User: An aspartate on a helix of PCQ3_109, a Streptomyces protein, points its charge toward this nanobody. What does the site around it look like?

Target: MNEERITTLTNQAATLSAQRNTVTTSLKDIAADMWHEGLHNVRDLGRRTGLSRATLYTALRERGIEPTNREK

Starting nanobody: EVQLLESGGGEVQPGGSLRLSCAASGFTFSDSRQQWYRQAPGKQREWVSTINDDGRTYNAESVKGRFTISRDNAKNTLYLQMSSLRAEDTAVYYCARFDLGGIITMVWGQGTLVTVKP

Co-folded model of the target and the binder:
């Protein structure tokens, strides 16, 4: 096992992970913004943002939104 | 060139308060989404709070009710008012800009250290 290469790859992964977290958080913020604009359909939000339903329910609740489980 | 500079960190007792600032330049501040992140030693960087271009805010569950993000567009400055601080809030705090210009790039400041004494 090449410890120097593993360390380099670990640092690269940490950088990419931080970038992914920012992109994902911004998509969650956008989904909440779409909800506030009247898109009250989690399936539709998923199609528009690429986020899974499970992620959307968690993200919306964290942002103060309680989505219904029914499509209108 | 986009630049972000955080300030206002320091040592504080549990239950105390601090106000962090982030001076921004090199972009149209009022048109952008602004965010605070933090990174505790040995942990991954985590989201704290967001303010949208329309002023709407979102907070992570761990800081809800204790932290308030705000901004002053005339001064190109982002703020984080922190209250009821706990030891687990000890971290380096970073402001970040979400780039809407076609390539999503994260721009970070250098961070400001907040230490909540045990």
């Amino acid at each position: 096992m090449n410890e120097e290469r593993i360390t380099t790859l670990t640092n690269q992964a940490a950088t990419l992970s931080a970038q992914r977290n920012t992109v994902t958080t911004s998509l969650k913020d956008i989904a909440a913004d779409m909800w506030h604009e009247g898109l009250h359909n989690v399936r539709d939000l998923g199609r528009r943002t690429g986020l899974s339903r499970a992620t959307l329910y968690t993200a919306l609740r964290e942002r103060g939104i309680e989505p219904t489980n029914r499509e209108k | 060139e986009v630049q972000l500079l955080e300030s206002g960190g320091g040592e504080v007792q549990p239950g105390g308060s601090l106000r962090l600032s982030c001076a921004a330049s090199g972009f149209t501040f009022s048109d952008s989404r602004q965010q605070w992140y933090r990174q505790a030693p040995g942990k991954q960087r985590e989201w704290v709070s967001t303010i949208n271009d329309d002023g709407r805010t979102y907070n992570a569950e761990s800081v809800k009710g204790r932290f308030t993000i705000s901004r002053d567009n005339a001064k190109n400055t982002l703020y984080l008012q922190m209250s009821s601080l706990r030891a687990e809030d000890t971290a380096v705090y970073y402001c970040a800009r979400f780039d809407l210009g076609g390539i999503i790039t994260m721009v970070w400041g250098q961070g400001t250290l907040v230490t909540v004494k045990p």

Model: That is the target's D33, on an acidic, mostly helical surface that includes D29, H36 and E37. The complexes here are modeled, and every binding outcome is a prediction from them rather than a measurement. Numbering is sequential along each chain, with no antibody scheme.

The binder's R33, N52 and Y58 meet target D33, while its T50 hydrogen-bonds to D29. Binder Q35, Y37, F98 and M106 lie along target T22 and S26, and framework residues reach target E62 and R63.

User: What does Y58F do in the binder's CDR2?

Model: It ranks lower than the start. Y58 lies against target D29, A32, D33, H36 and R63 and hydrogen-bonds to D33. Phenylalanine keeps the ring but lacks the hydroxyl, which suggests that this bond matters, though the mutant has no reliable pose to inspect.

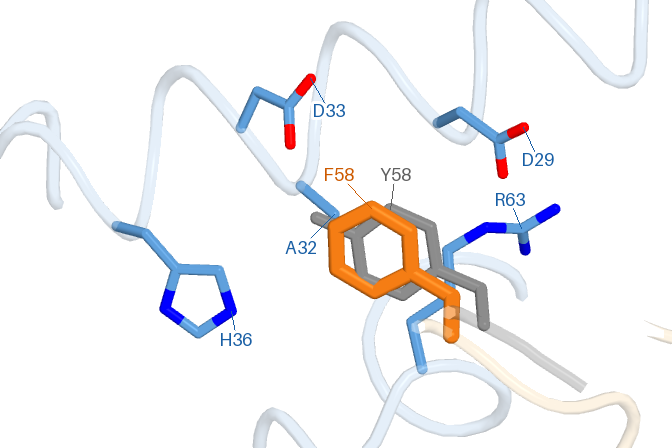
Y58F beside target D29, A32, D33, H36 and R63, with the old side chain gray, the new one orange and target residues blue. Throughout, dashed lines are the polar contacts of just the one model drawn; a bond that most other predictions lack is treated as absent in the text.

User: And R33L, in CDR1?

Model: That is a predicted loss against the start. The binder's arginine rests on target D29 and forms a salt bridge with D33. The model cannot place the mutant confidently, plausibly because leucine offers these carboxylates no opposite charge.

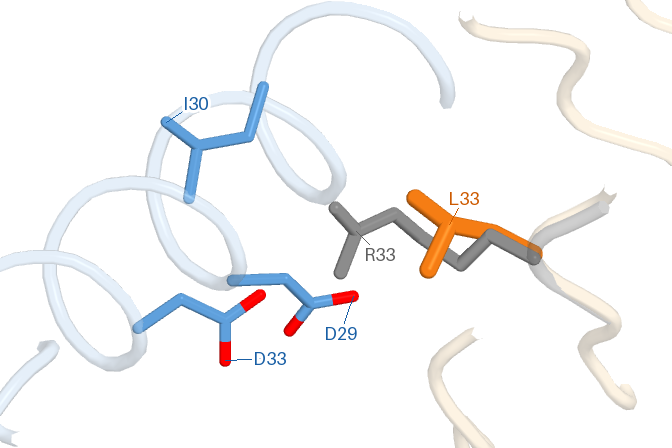
R33L laid onto the earlier design's pose, with target D29, I30 and D33.

User: How about F98L, in CDR3?

Model: It scores about level with the start, which remains the current lead. F98 sits against target S26, whereas the smaller leucine only grazes it. That contact seems to contribute little.

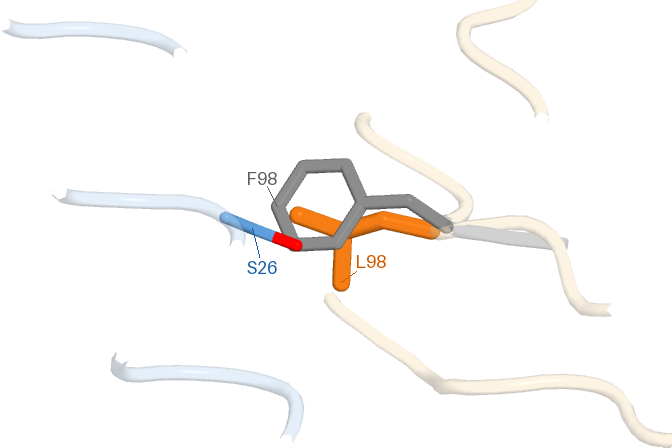
F98L next to target S26.

User: What happens with R33H?

Model: The mutant scores below the start, and its placement is uncertain. Histidine is shorter than arginine and mostly neutral, so it probably cannot maintain the salt bridge to target D33.

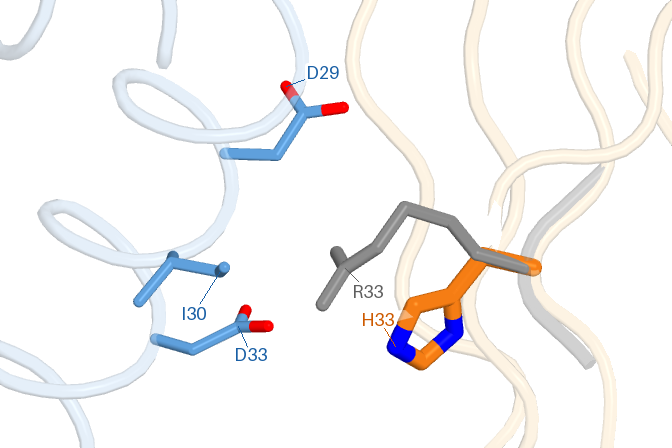
R33H overlaid on the earlier pose, with target D29, I30 and D33.

User: What about N52S, in CDR2?

Model: This is a predicted gain, and it becomes the current lead. Serine hydrogen-bonds to target D33 as asparagine does. Meanwhile, binder D53 and D54 now lie near target D33, and D54 also near E37, pairing like charges. The smaller side chain may fit more easily, but the contacts do not explain the gain.

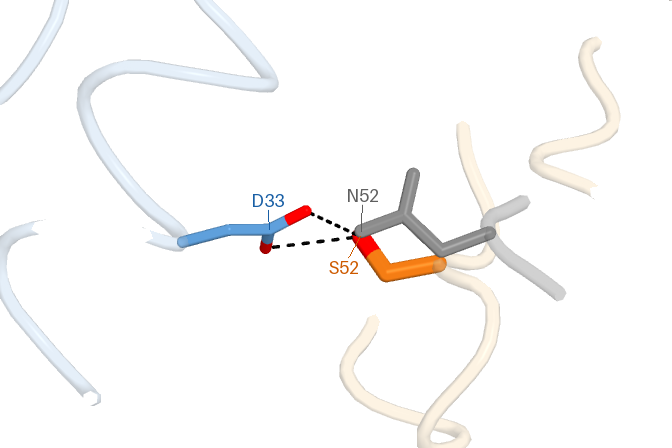
N52S beside target D33.

User: With S52 in place, how does F98L fare?

Model: Its rank is essentially unchanged, so the current lead keeps F98. Here phenylalanine touches target V23 and S26, while leucine just brushes S26. Binder D53 moves away from target D33, but binder E61 approaches target E62, perhaps trading one repulsion for another.

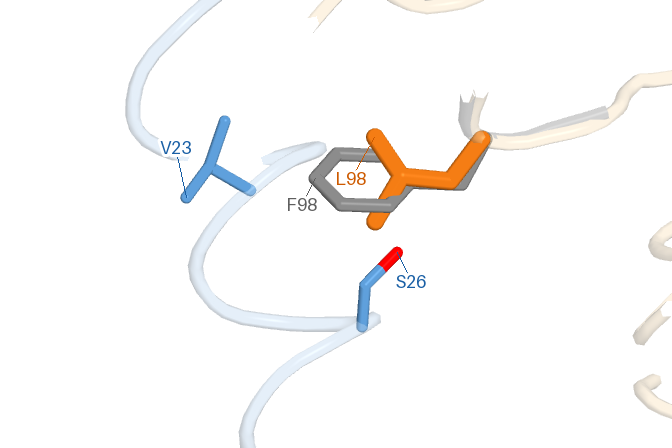
F98L with target V23 and S26.

User: What does Y58E do?

Model: It ranks far lower than the current lead, where Y58 keeps its broad packing and hydrogen-bonds to both the side chain and backbone of target D33. No dependable pose emerges. Glutamate removes the ring and brings negative charge toward target D29 and D33, and either could hurt.

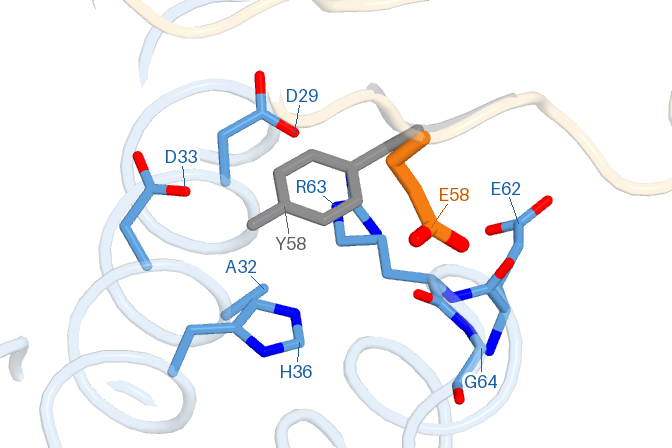
Y58E laid onto the earlier pose, with target D29, A32, D33, H36, E62, R63 and G64.

User: And Q35H, in CDR1?

Model: By the model, this mutant is much less likely to bind. Q35, which bonds to target S26 in the start, hydrogen-bonds to D29 in the current lead. A rigid histidine ring may not reproduce glutamine's reach, although the mutant's geometry is unresolved.

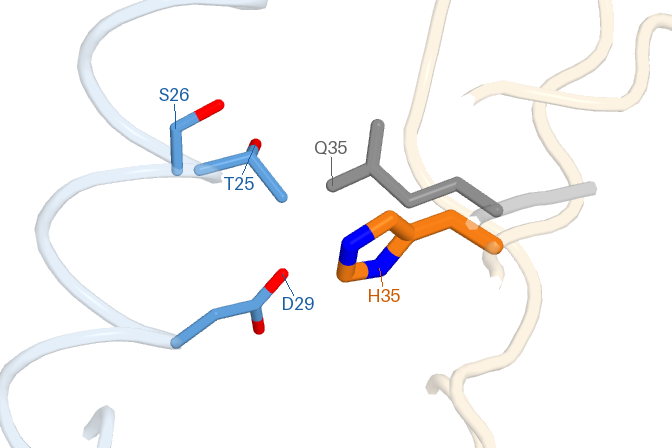
Q35H near target T25, S26 and D29.

User: How does Y58W compare?

Model: It scores far below the current lead, with no trustworthy placement. Tryptophan is aromatic, but it is bulkier and holds its hydrogen-bond donor elsewhere. It probably cannot match both tyrosine's fit and its bonding to target D33.

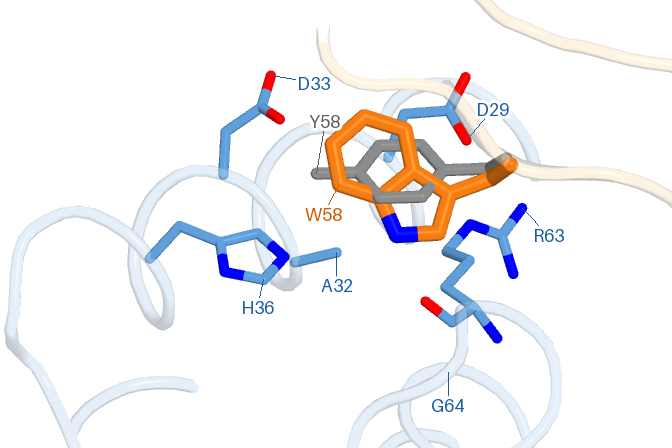
Y58W overlaid on the earlier pose, with target D29, A32, D33, H36, R63 and G64.

User: What about M106Y, in CDR3?

Model: The predicted loss is large. Flexible M106 nestles against target T22, and a stiff, wider tyrosine may not fit there. That remains an inference, since the model settles on no clear arrangement.

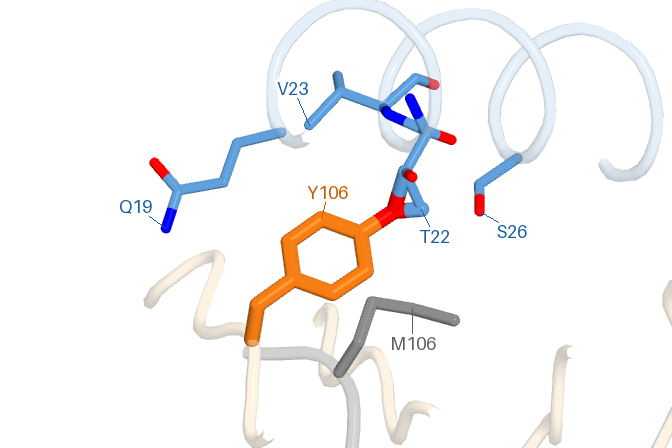
M106Y with target Q19, T22, V23 and S26.

User: And R33S?

Model: It ranks far below the current lead and cannot be positioned reliably. Serine is short and uncharged, so it presumably gives up both the packing against target D29 and the salt bridge with D33.

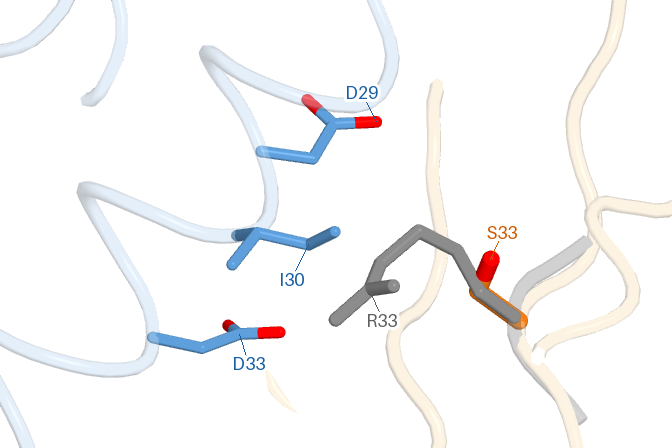
R33S laid onto the earlier pose, with target D29, I30 and D33.

User: What comes of Y58V?

Model: A large predicted loss, with the pose left in doubt. Valine likely cannot span the target surface from D29 to H36 and R63, and its side chain cannot hydrogen-bond to D33.

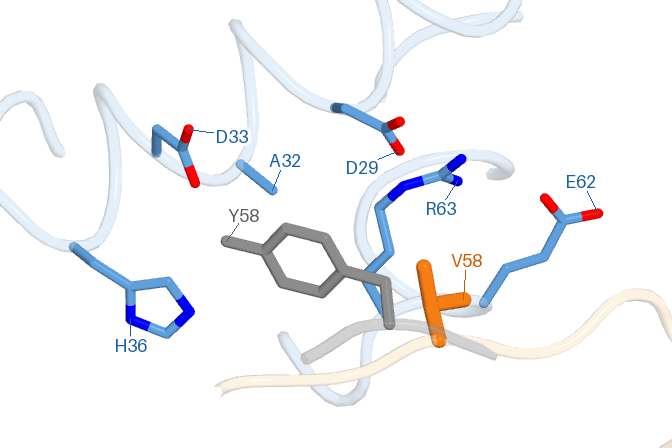
Y58V among target D29, A32, D33, H36, E62 and R63.

User: How does T50K do, in CDR2?

Model: The model makes it far less likely to bind. T50 sits against target D29 and hydrogen-bonds to it. Lysine's charge might seem suited to an aspartate, yet no convincing complex results. Its length may be too much for a spot that compact threonine fills.

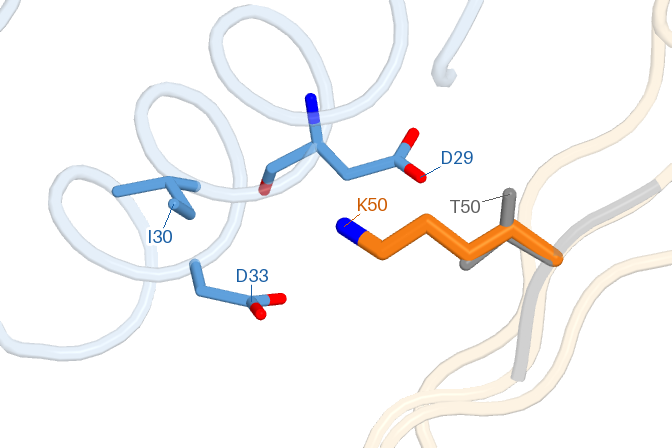
T50K overlaid on the earlier pose, with target D29, I30 and D33.

User: What about F98W?

Model: This mutant scores far below the current lead, and its contacts are uncertain. F98 lies against target V23 and S26. Since leucine is tolerated here, excess bulk is a likelier cause than a need for phenylalanine itself.

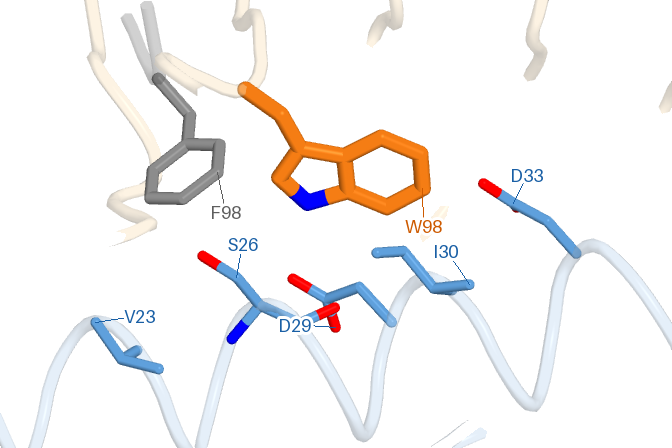
F98W with target V23, S26, D29, I30 and D33.

User: And R33Y?

Model: It ranks much lower, without a credible pose. Tyrosine offers size and a hydroxyl but no positive charge for target D33. Together with leucine, histidine and serine, it points to a need for arginine's charge and reach.

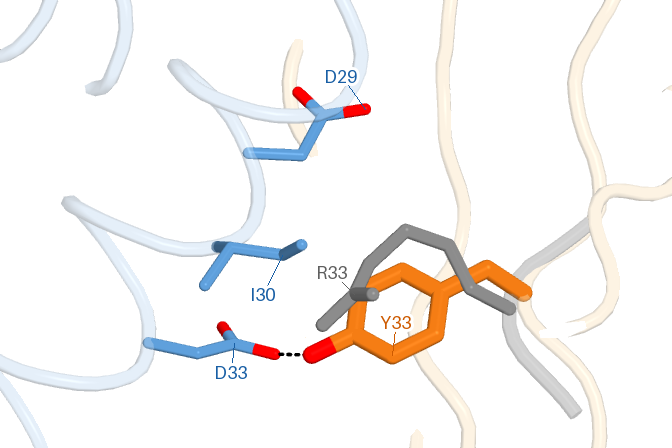
R33Y beside target D29, I30 and D33.

User: What does D54N do, in CDR2?

Model: It scores above the current lead and is carried forward with N52S. Binder D54 sits near the negative charges of target D33 and E37, whereas the neutral, similarly sized asparagine only skims E37. Binder D53 also moves clear of target D33. Reduced repulsion is the likely explanation.

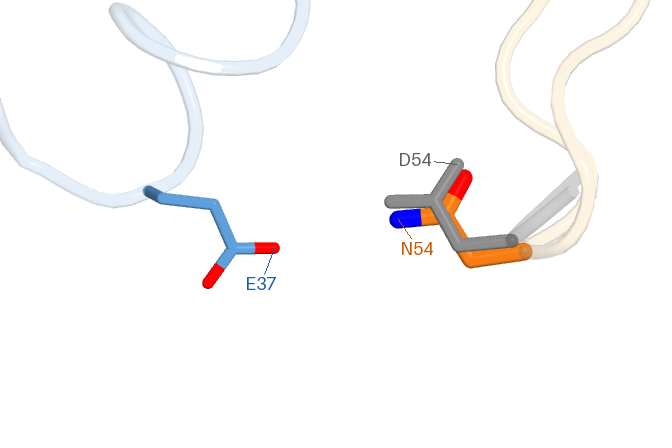
D54N next to target E37.

User: How about R56Y, in the same loop?

Model: It is a predicted gain and becomes the current lead. R56 rests only on target H36, while tyrosine lies across D33, H36 and E37 and hydrogen-bonds to E37. Binder N54 also gains a hydrogen bond to E37, though S52 loses its bond to D33. The broader fit appears to outweigh losing that bond and a positive charge.

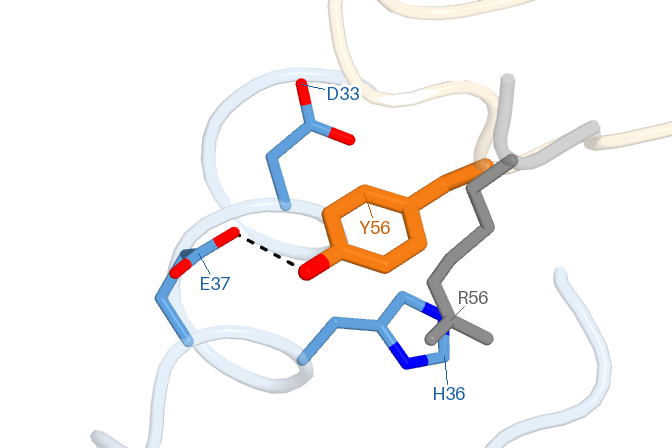
R56Y with target D33, H36 and E37.

User: Which design ranks highest overall?

Model: N52S/D54N/R56Y, which ranks far higher than the start. Its predicted interface is moderately confident.

Its sequence: EVQLLESGGGEVQPGGSLRLSCAASGFTFSDSRQQWYRQAPGKQREWVSTISDNGYTYNAESVKGRFTISRDNAKNTLYLQMSSLRAEDTAVYYCARFDLGGIITMVWGQGTLVTVKP

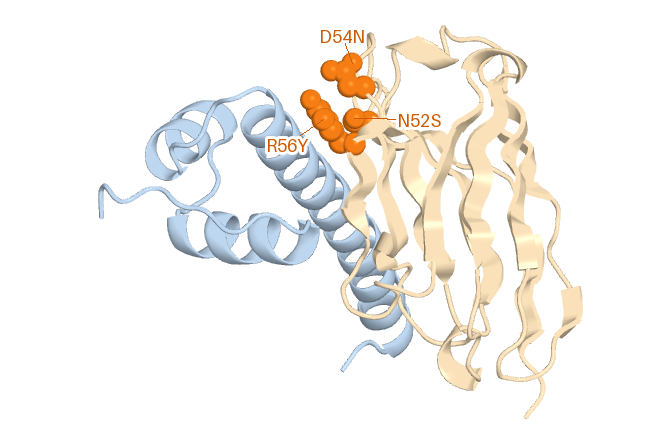
The whole final complex, target pale blue and binder pale orange, with the N52S/D54N/R56Y side chains as orange spheres.

User: So what does this target want from a binder?

Model: The predictions favor well-fitted partners for the target's D29 and D33. On the binder, that means arginine at 33 for the salt bridge, tyrosine at 58 for both ring and hydroxyl, and glutamine at 35 and compact threonine at 50 for hydrogen bonds to D29.

Toward target H36 and E37, they favor a small serine at binder position 52, a neutral amide at 54 and tyrosine at 56. Near target T22 and V23, they favor methionine over tyrosine at 106 and accept phenylalanine or leucine at 98.

They disfavor larger side chains at 50, 98 and 106, and negative charge at 54 or 58. Positive charge alone is not enough on this acidic surface, as lysine at 50 and arginine at 56 both rank below neutral alternatives. Binder D53 is again close to target D33 in the final model, but no mutant tests whether neutralizing it would help.